Reading the interface of a minibinder against a streptococcal Suppressor of fused-like protein

The target is a Suppressor of fused-like domain-containing protein from Streptococcus, or possibly one domain of it: MKYDKIKIAQEIARAVGGVPQAYTFRNHDNKLDLFIGENRPDDDLTTAATIGLSEYTIYRRINDKPLRVEIIGAADAELEYFPNIIADCGFNIVRGEYSISPGAVYPNIIRNYYPNAKVNHIFFTQPFLWELESFDFDEEYVTWLQAIPITEAELQFIEKHGAEVGAQKLEALFEEHQIDVYDFMRPSVV

The starting design is a 64-residue minibinder: SGVTMVKAKIEVETEEQRQEGIKALKEFRGNDPELQAEKLSNSDLKFLLQFVAFEQDDEEEVKQ

Co-folded model of the target and the binder:
Amino acid sequence: MKYDKIKIAQEIARAVGGVPQAYTFRNHDNKLDLFIGENRPDDDLTTAATIGLSEYTIYRRINDKPLRVEIIGAADAELEYFPNIIADCGFNIVRGEYSISPGAVYPNIIRNYYPNAKVNHIFFTQPFLWELESFDFDEEYVTWLQAIPITEAELQFIEKHGAEVGAQKLEALFEEHQIDVYDFMRPSVV
Amino acid sequence: SGVTMVKAKIEVETEEQRQEGIKALKEFRGNDPELQAEKLSNSDLKFLLQFVAFEQDDEEEVKQ
Repeated sequence: MKYDKIKIAQEIARAVGGVPQAYTFRNHDNKLDLFIGENRPDDDLTTAATIGLSEYTIYRRINDKPLRVEIIGAADAELEYFPNIIADCGFNIVRGEYSISPGAVYPNIIRNYYPNAKVNHIFFTQPFLWELESFDFDEEYVTWLQAIPITEAELQFIEKHGAEVGAQKLEALFEEHQIDVYDFMRPSVV
Repeated sequence: SGVTMVKAKIEVETEEQRQEGIKALKEFRGNDPELQAEKLSNSDLKFLLQFVAFEQDDEEEVKQ
């Protein structure tokens, strides 16, 4: 199957439900399309996801094919700039400056919009709020990563234990504490 | 410097608008038999038509 951004758009709309919307986000000469779903996955939440970020390399391969990603997250609907946060994560990849994987952290993304929030950074993991299908296109694989807001202490925890082990330990703590991934004022688990 | 958010105004409220939208989406996709545009809800059709509009805007920027 040839790469198809419309298939990606249809998959996110199917998985999220509700009334799908698409917007183009622009920063300088770069652009990125986003899905926005109001009142998804539940009332008073907003889901935002990239559509077409997978056109850009993340410098990773699987089975001798490029591995590419789309990013999805959700947050309290009162956080009107959450889609901008998701777009900024995407722009790190569009500019060619960053890779991404489960356990990766993009620092300070949240701080630019919500300097008083307890969460400051974005941590990436396998999606658990949605059942999203990956795509095995002819020339690339496309999968999804969920953006989770994390605190400064949680970032320091990952760095202390090393990226792979620290990320695994932090995810276990997130599940144990049943963190509110939507709440930018949630307490740190560490 | 700042990030801006843009959306085309697309309406799919009447049967005429729906048929025009289906035609536009099929032309954009080059008669892809897997698209099945006639089976899309008005909400899904409106959503996918945003991508037709985004592509047209990009083409106009290149010409300008």

The site combines a helix and a sheet. Binder T4 and V6 pair through their backbones with the target strand at R26 and T24. The binder's second helix lays F47, L48, F51 and F54 across a surface that includes target I6, A9, A22 and I51, while its first helix and the following loop meet target D4, I6 and K7.

All structures here are computed, and each mutation's effect is inferred from a prediction of the interface rather than measured. Each design mutates the best binder so far, called the parent.

What happens with F47->Y, in the second helix, where the phenylalanine nestles among target A9, A13, P20, Q21, A22, F35 and I51? Predicted affinity decreases sharply, and the binder can no longer be placed reliably. This largely nonpolar pocket probably offers the added hydroxyl neither room nor a hydrogen-bond partner.

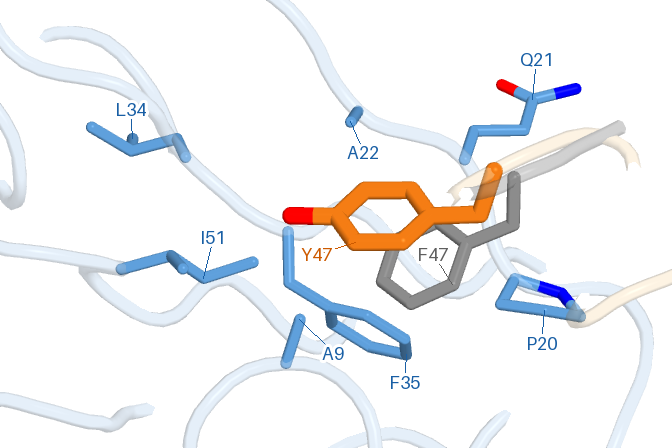
F47->Y is laid onto the parent's pose, with the old side chain gray, the new one orange, and target residues including A9, F35 and I51 blue. Each close-up shows one of several predicted models, with close polar atoms joined by dashes; the text counts only contacts that most of the models share.

A turn away, binder D44 only grazes target P20. How does D44->F fare? The design ranks worse than the parent. Its position on the target is uncertain, so contacts offer no explanation, though a bulky ring may be ill suited to a spot at the rim.

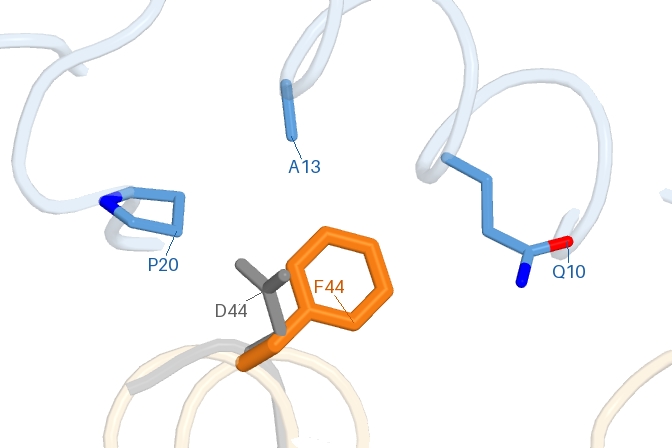
D44->F is shown with target Q10, A13 and P20.

In the binder's acidic tail, E61 forms a salt bridge with target R26. What does E61->W do? It scores about level with the parent and is not kept. The tryptophan rests on target T24, binder D57 takes over the bridge to R26, and other charge pairs shift. The tail seems adaptable enough to trade one contact for another.

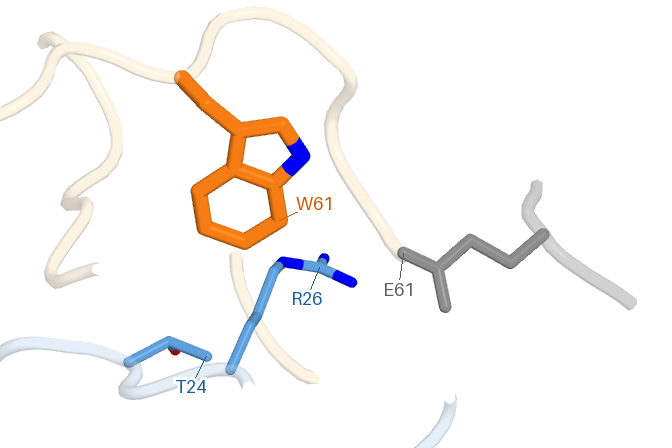
E61->W appears with target T24 and R26, with the old binder laid onto the new pose.

In the second helix, F51 touches target K5, I6, A9, A22, D33 and I51, and F54 touches target A22, Y23, T24 and D33. What follows from F51->A and F54->V together? Predicted affinity hardly changes, and the parent stays. Binder A51 makes a backbone hydrogen bond to target K5, while V54 has no lasting contact and the tail loses salt bridges. New hydrogen bonds from binder S1 and V3 to target Y113 and N84 may compensate, but the two mutations cannot be judged separately.

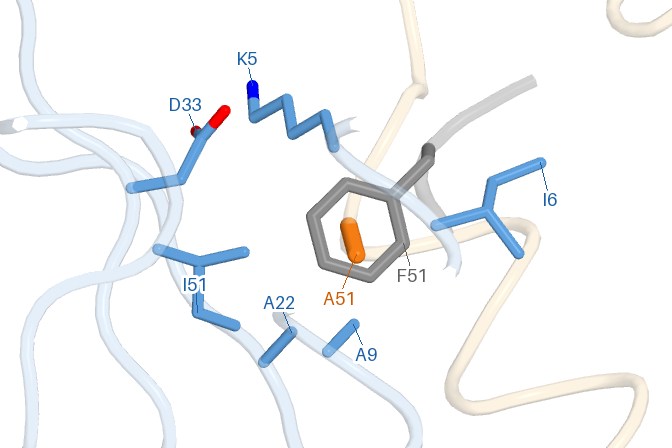
F51->A is shown among target K5, I6, A9, A22, D33 and I51.

Binder V6, in the first strand, meets target T24 backbone to backbone. Does V6->M make a difference? The design ranks about the same and is set aside. Methionine keeps the hydrogen bond, which needs no particular side chain, and adds no contact of its own.

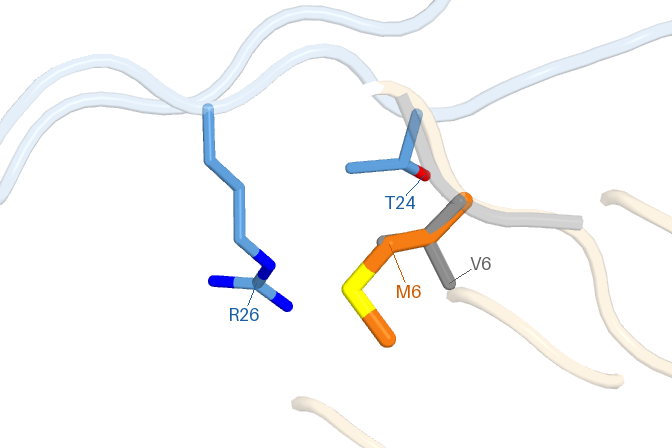
V6->M is drawn beside target T24 and R26.

What about S43->T, where the binder's second helix brushes target V19 and P20? Affinity is expected to stay much the same, so serine remains. Threonine sits more fully against both residues, but an extra methyl group at the edge of the site apparently counts for little.

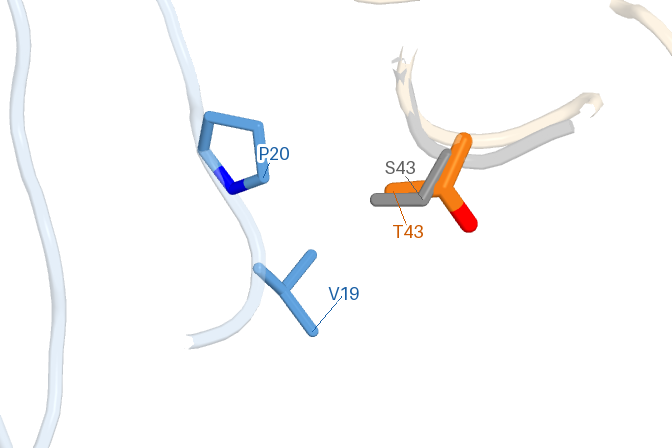
S43->T is shown with target V19 and P20.

In the same helix, L48 leans on target I6 and Q10. How does L48->V compare? This design is predicted to bind more weakly, and no dependable arrangement of the complex emerges. Valine is shorter and less at home in a helix, so it may both fall short of the target and unsettle the binder.

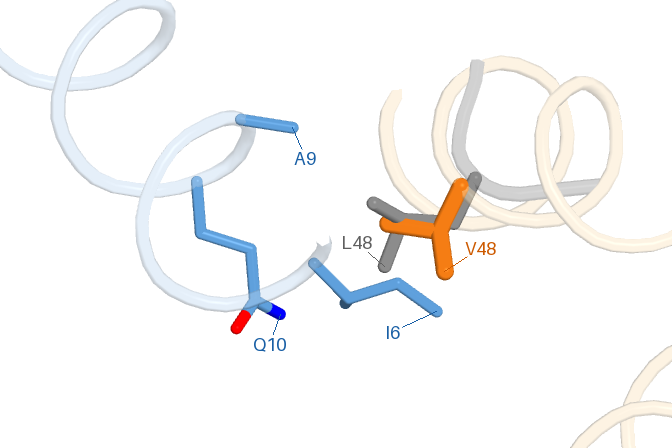
L48->V appears with target I6, A9 and Q10.

What if F54->K replaces the second-helix ring that covers target A22, Y23, T24 and D33? The design scores below the parent, with no well-defined placement. Valine was tolerated here, at least alongside F51->A, so losing the ring may not be the whole cause. A positive charge could be unwelcome near target R26 and K31, despite the acidic D33.

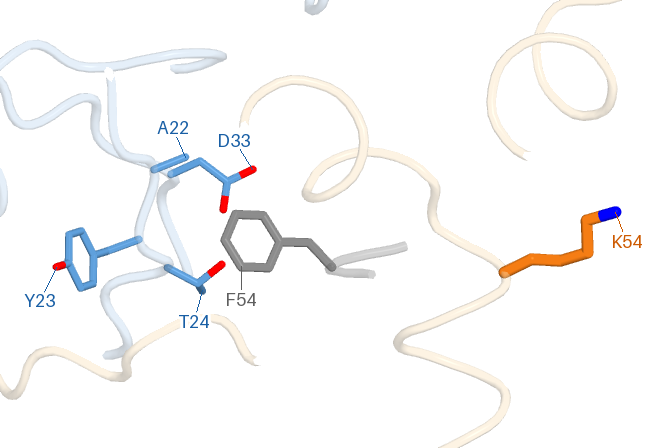
F54->K is laid onto the parent's pose, with target A22, Y23, T24 and D33.

In the first helix, R29 forms a salt bridge with target D4 and touches target I6. What comes of R29->V? Predicted affinity increases, and this design becomes the parent. Valine keeps the I6 contact, binder F28 reaches target K2, and binder D32 exchanges its closeness to the like-charged target D4 for a hydrogen bond and packing with target Y3. The smaller side chain probably lets this region settle more comfortably, outweighing the lost bridge.

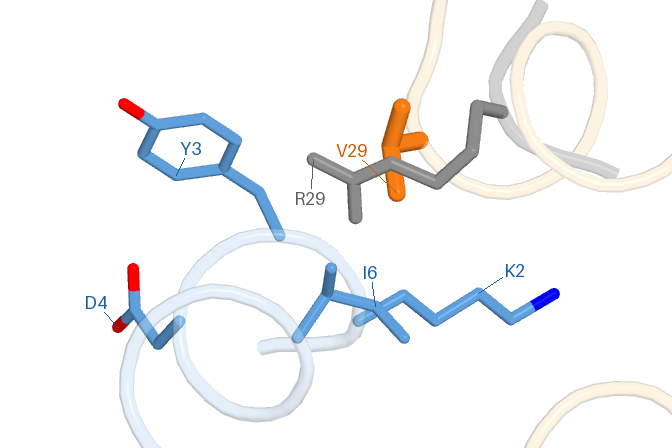
R29->V is shown with target K2, Y3, D4 and I6.

Back on the strand, binder V6 still offers only its backbone hydrogen bond to target T24. How does V6->Y turn out? It is predicted to bind more tightly and is carried forward. Tyrosine preserves the pairing and also lies against target T24 and R26. A broad, rigid ring seems to cover this face of the sheet in a way that valine and flexible methionine do not.

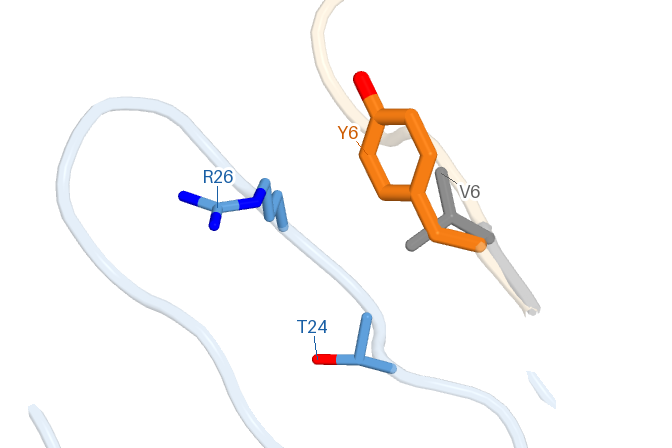
V6->Y is drawn beside target T24 and R26.

The binder's loop residue D32 now packs and hydrogen-bonds with target Y3 and forms a salt bridge with target K7. What is the effect of D32->E? The mutation is expected to enhance affinity, and it joins the parent. Glutamate retains only the packing on Y3, and binder E34 also loses its bridge to K7. These contacts do not explain the gain.

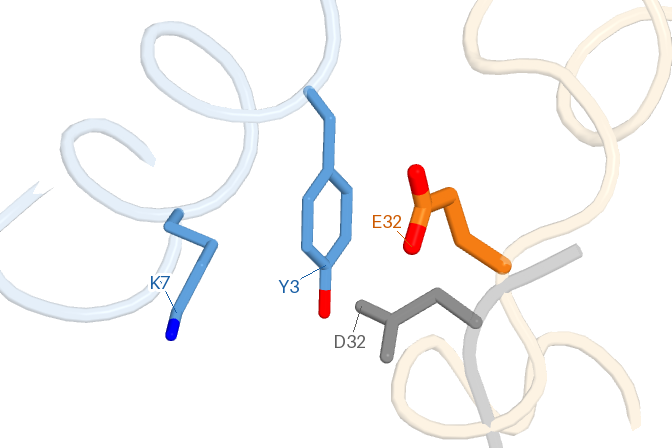
D32->E appears with target Y3 and K7.

F28 in the first helix touches target K2 and I6, whereas K46 in the second has no consistent partner on the target. What do F28->W and K46->R do together? The design ranks better, and both are kept. Tryptophan meets the same target residues, arginine remains unengaged, and binder V29 and F51 lose touch with target I6. The larger ring may cover I6 more fully, or arginine may steady its helix, but neither can be given the credit alone.

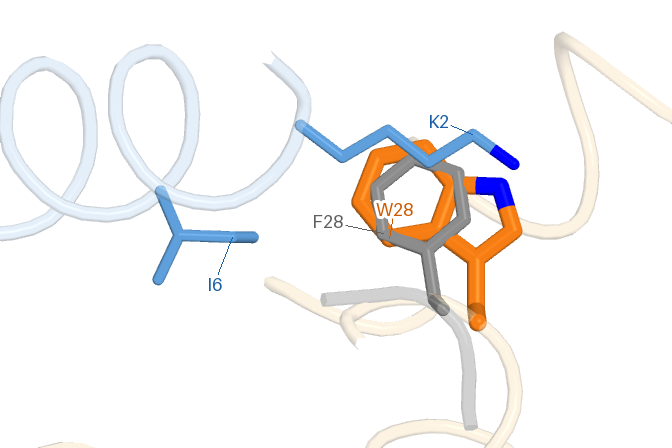
F28->W is shown with target K2 and I6.

Near the binder's N terminus, G2 skims target R26, N27 and H28. Does G2->S matter? Predicted affinity is essentially unchanged, and glycine stays. Serine makes only glancing contact with R26 and N27, which suggests a peripheral position. A backbone hydrogen bond appears between binder F54 and target K31 without evident benefit.

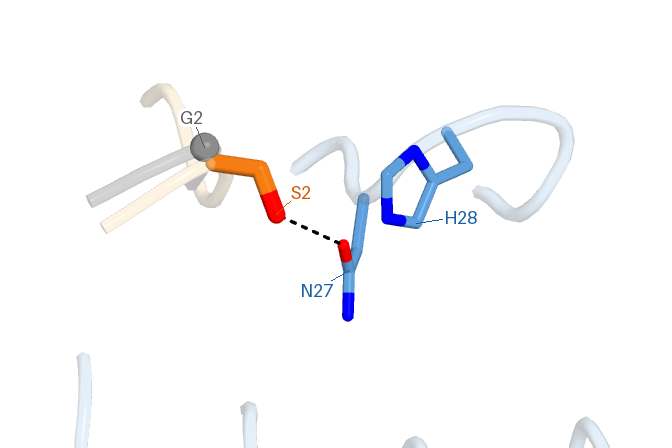
G2->S is drawn with target N27 and H28.

E55, in the binder's second helix, forms a salt bridge with target K2. What happens when E55->D shortens it? The design scores far above the parent and replaces it. Aspartate keeps the bridge, while hydrogen bonds involving the backbone appear from binder V3, K7 and F54 to target N84, A22 and K31, respectively. Binder D58 lets go of target R26 and K31. The shorter link may seat the whole binder differently, although the V3 and F54 bonds have each appeared before without a gain.

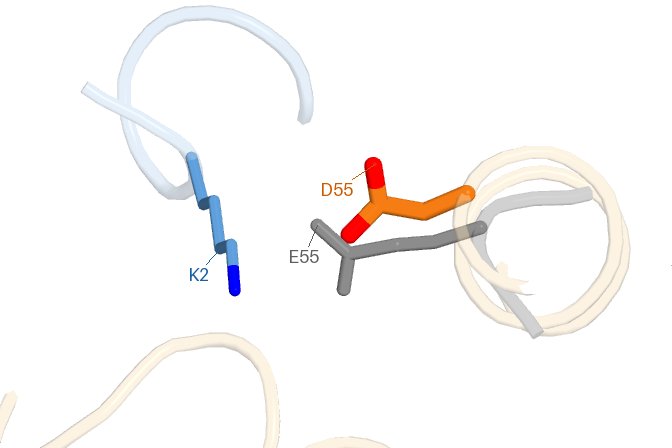
E55->D is shown with target K2.

In the loop after the first helix, binder E34 rests on target Y3 and makes a backbone hydrogen bond to it. How does the same shortening work out in E34->D? The design ranks alongside the parent and is not adopted. Aspartate scarcely reaches Y3, and binder L35 loses its contact there too, so these particular contacts seem to contribute little.

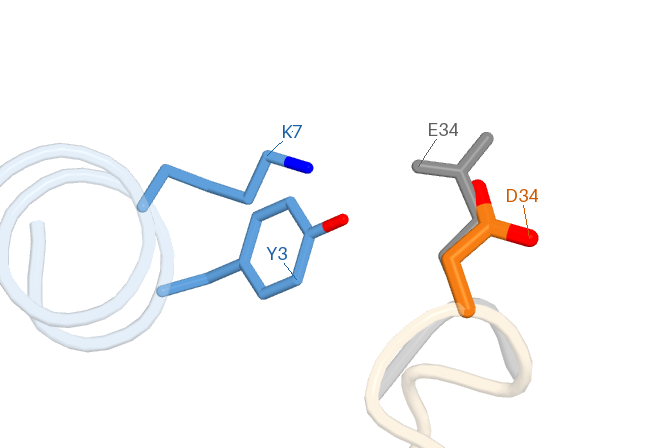
E34->D appears with target Y3 and K7.

The best design overall carries V6->Y, F28->W, R29->V, D32->E, K46->R and E55->D. It ranks far better than the start, and its interface is predicted with confidence.

Its sequence is: SGVTMYKAKIEVETEEQRQEGIKALKEWVGNEPELQAEKLSNSDLRFLLQFVAFDQDDEEEVKQ

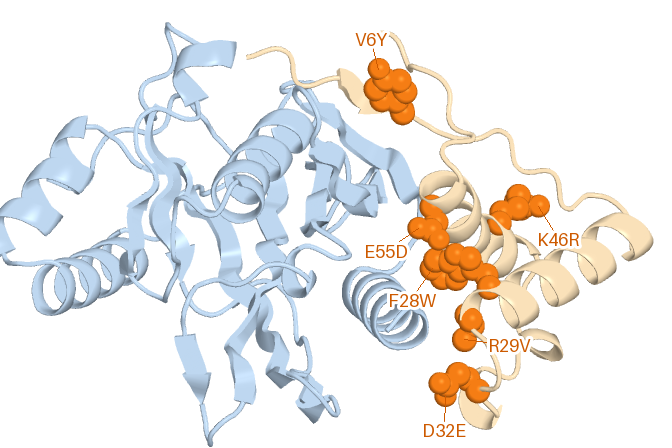
The whole final complex has the target in pale blue and the binder in pale orange, with orange spheres for side chains that differ from the start.

What, then, does this target want from a binder? The predictions favor a helix that places phenylalanine at position 47 in the nonpolar pocket around target A9, F35 and I51, and leucine at 48 against target I6 and Q10. They also favor a strand paired with target T24 and R26, with an aromatic tyrosine at binder position 6 lying over them. Binder F51 and F54 cover much of the site, yet can be made smaller together at little predicted cost.

Around the target's N-terminal helix, the preference is for a short acid at binder position 55 facing target K2, a small nonpolar residue at 29, and glutamate at 32 beside target Y3. Tryptophan at 28 is supported only together with arginine at 46. The binder's acidic tail meets target R26 and K31, though the exact pairings appear interchangeable. In the binder, the predictions argue most strongly against a hydroxyl on the ring at 47, and also against phenylalanine at 44, valine at 48 and lysine at 54.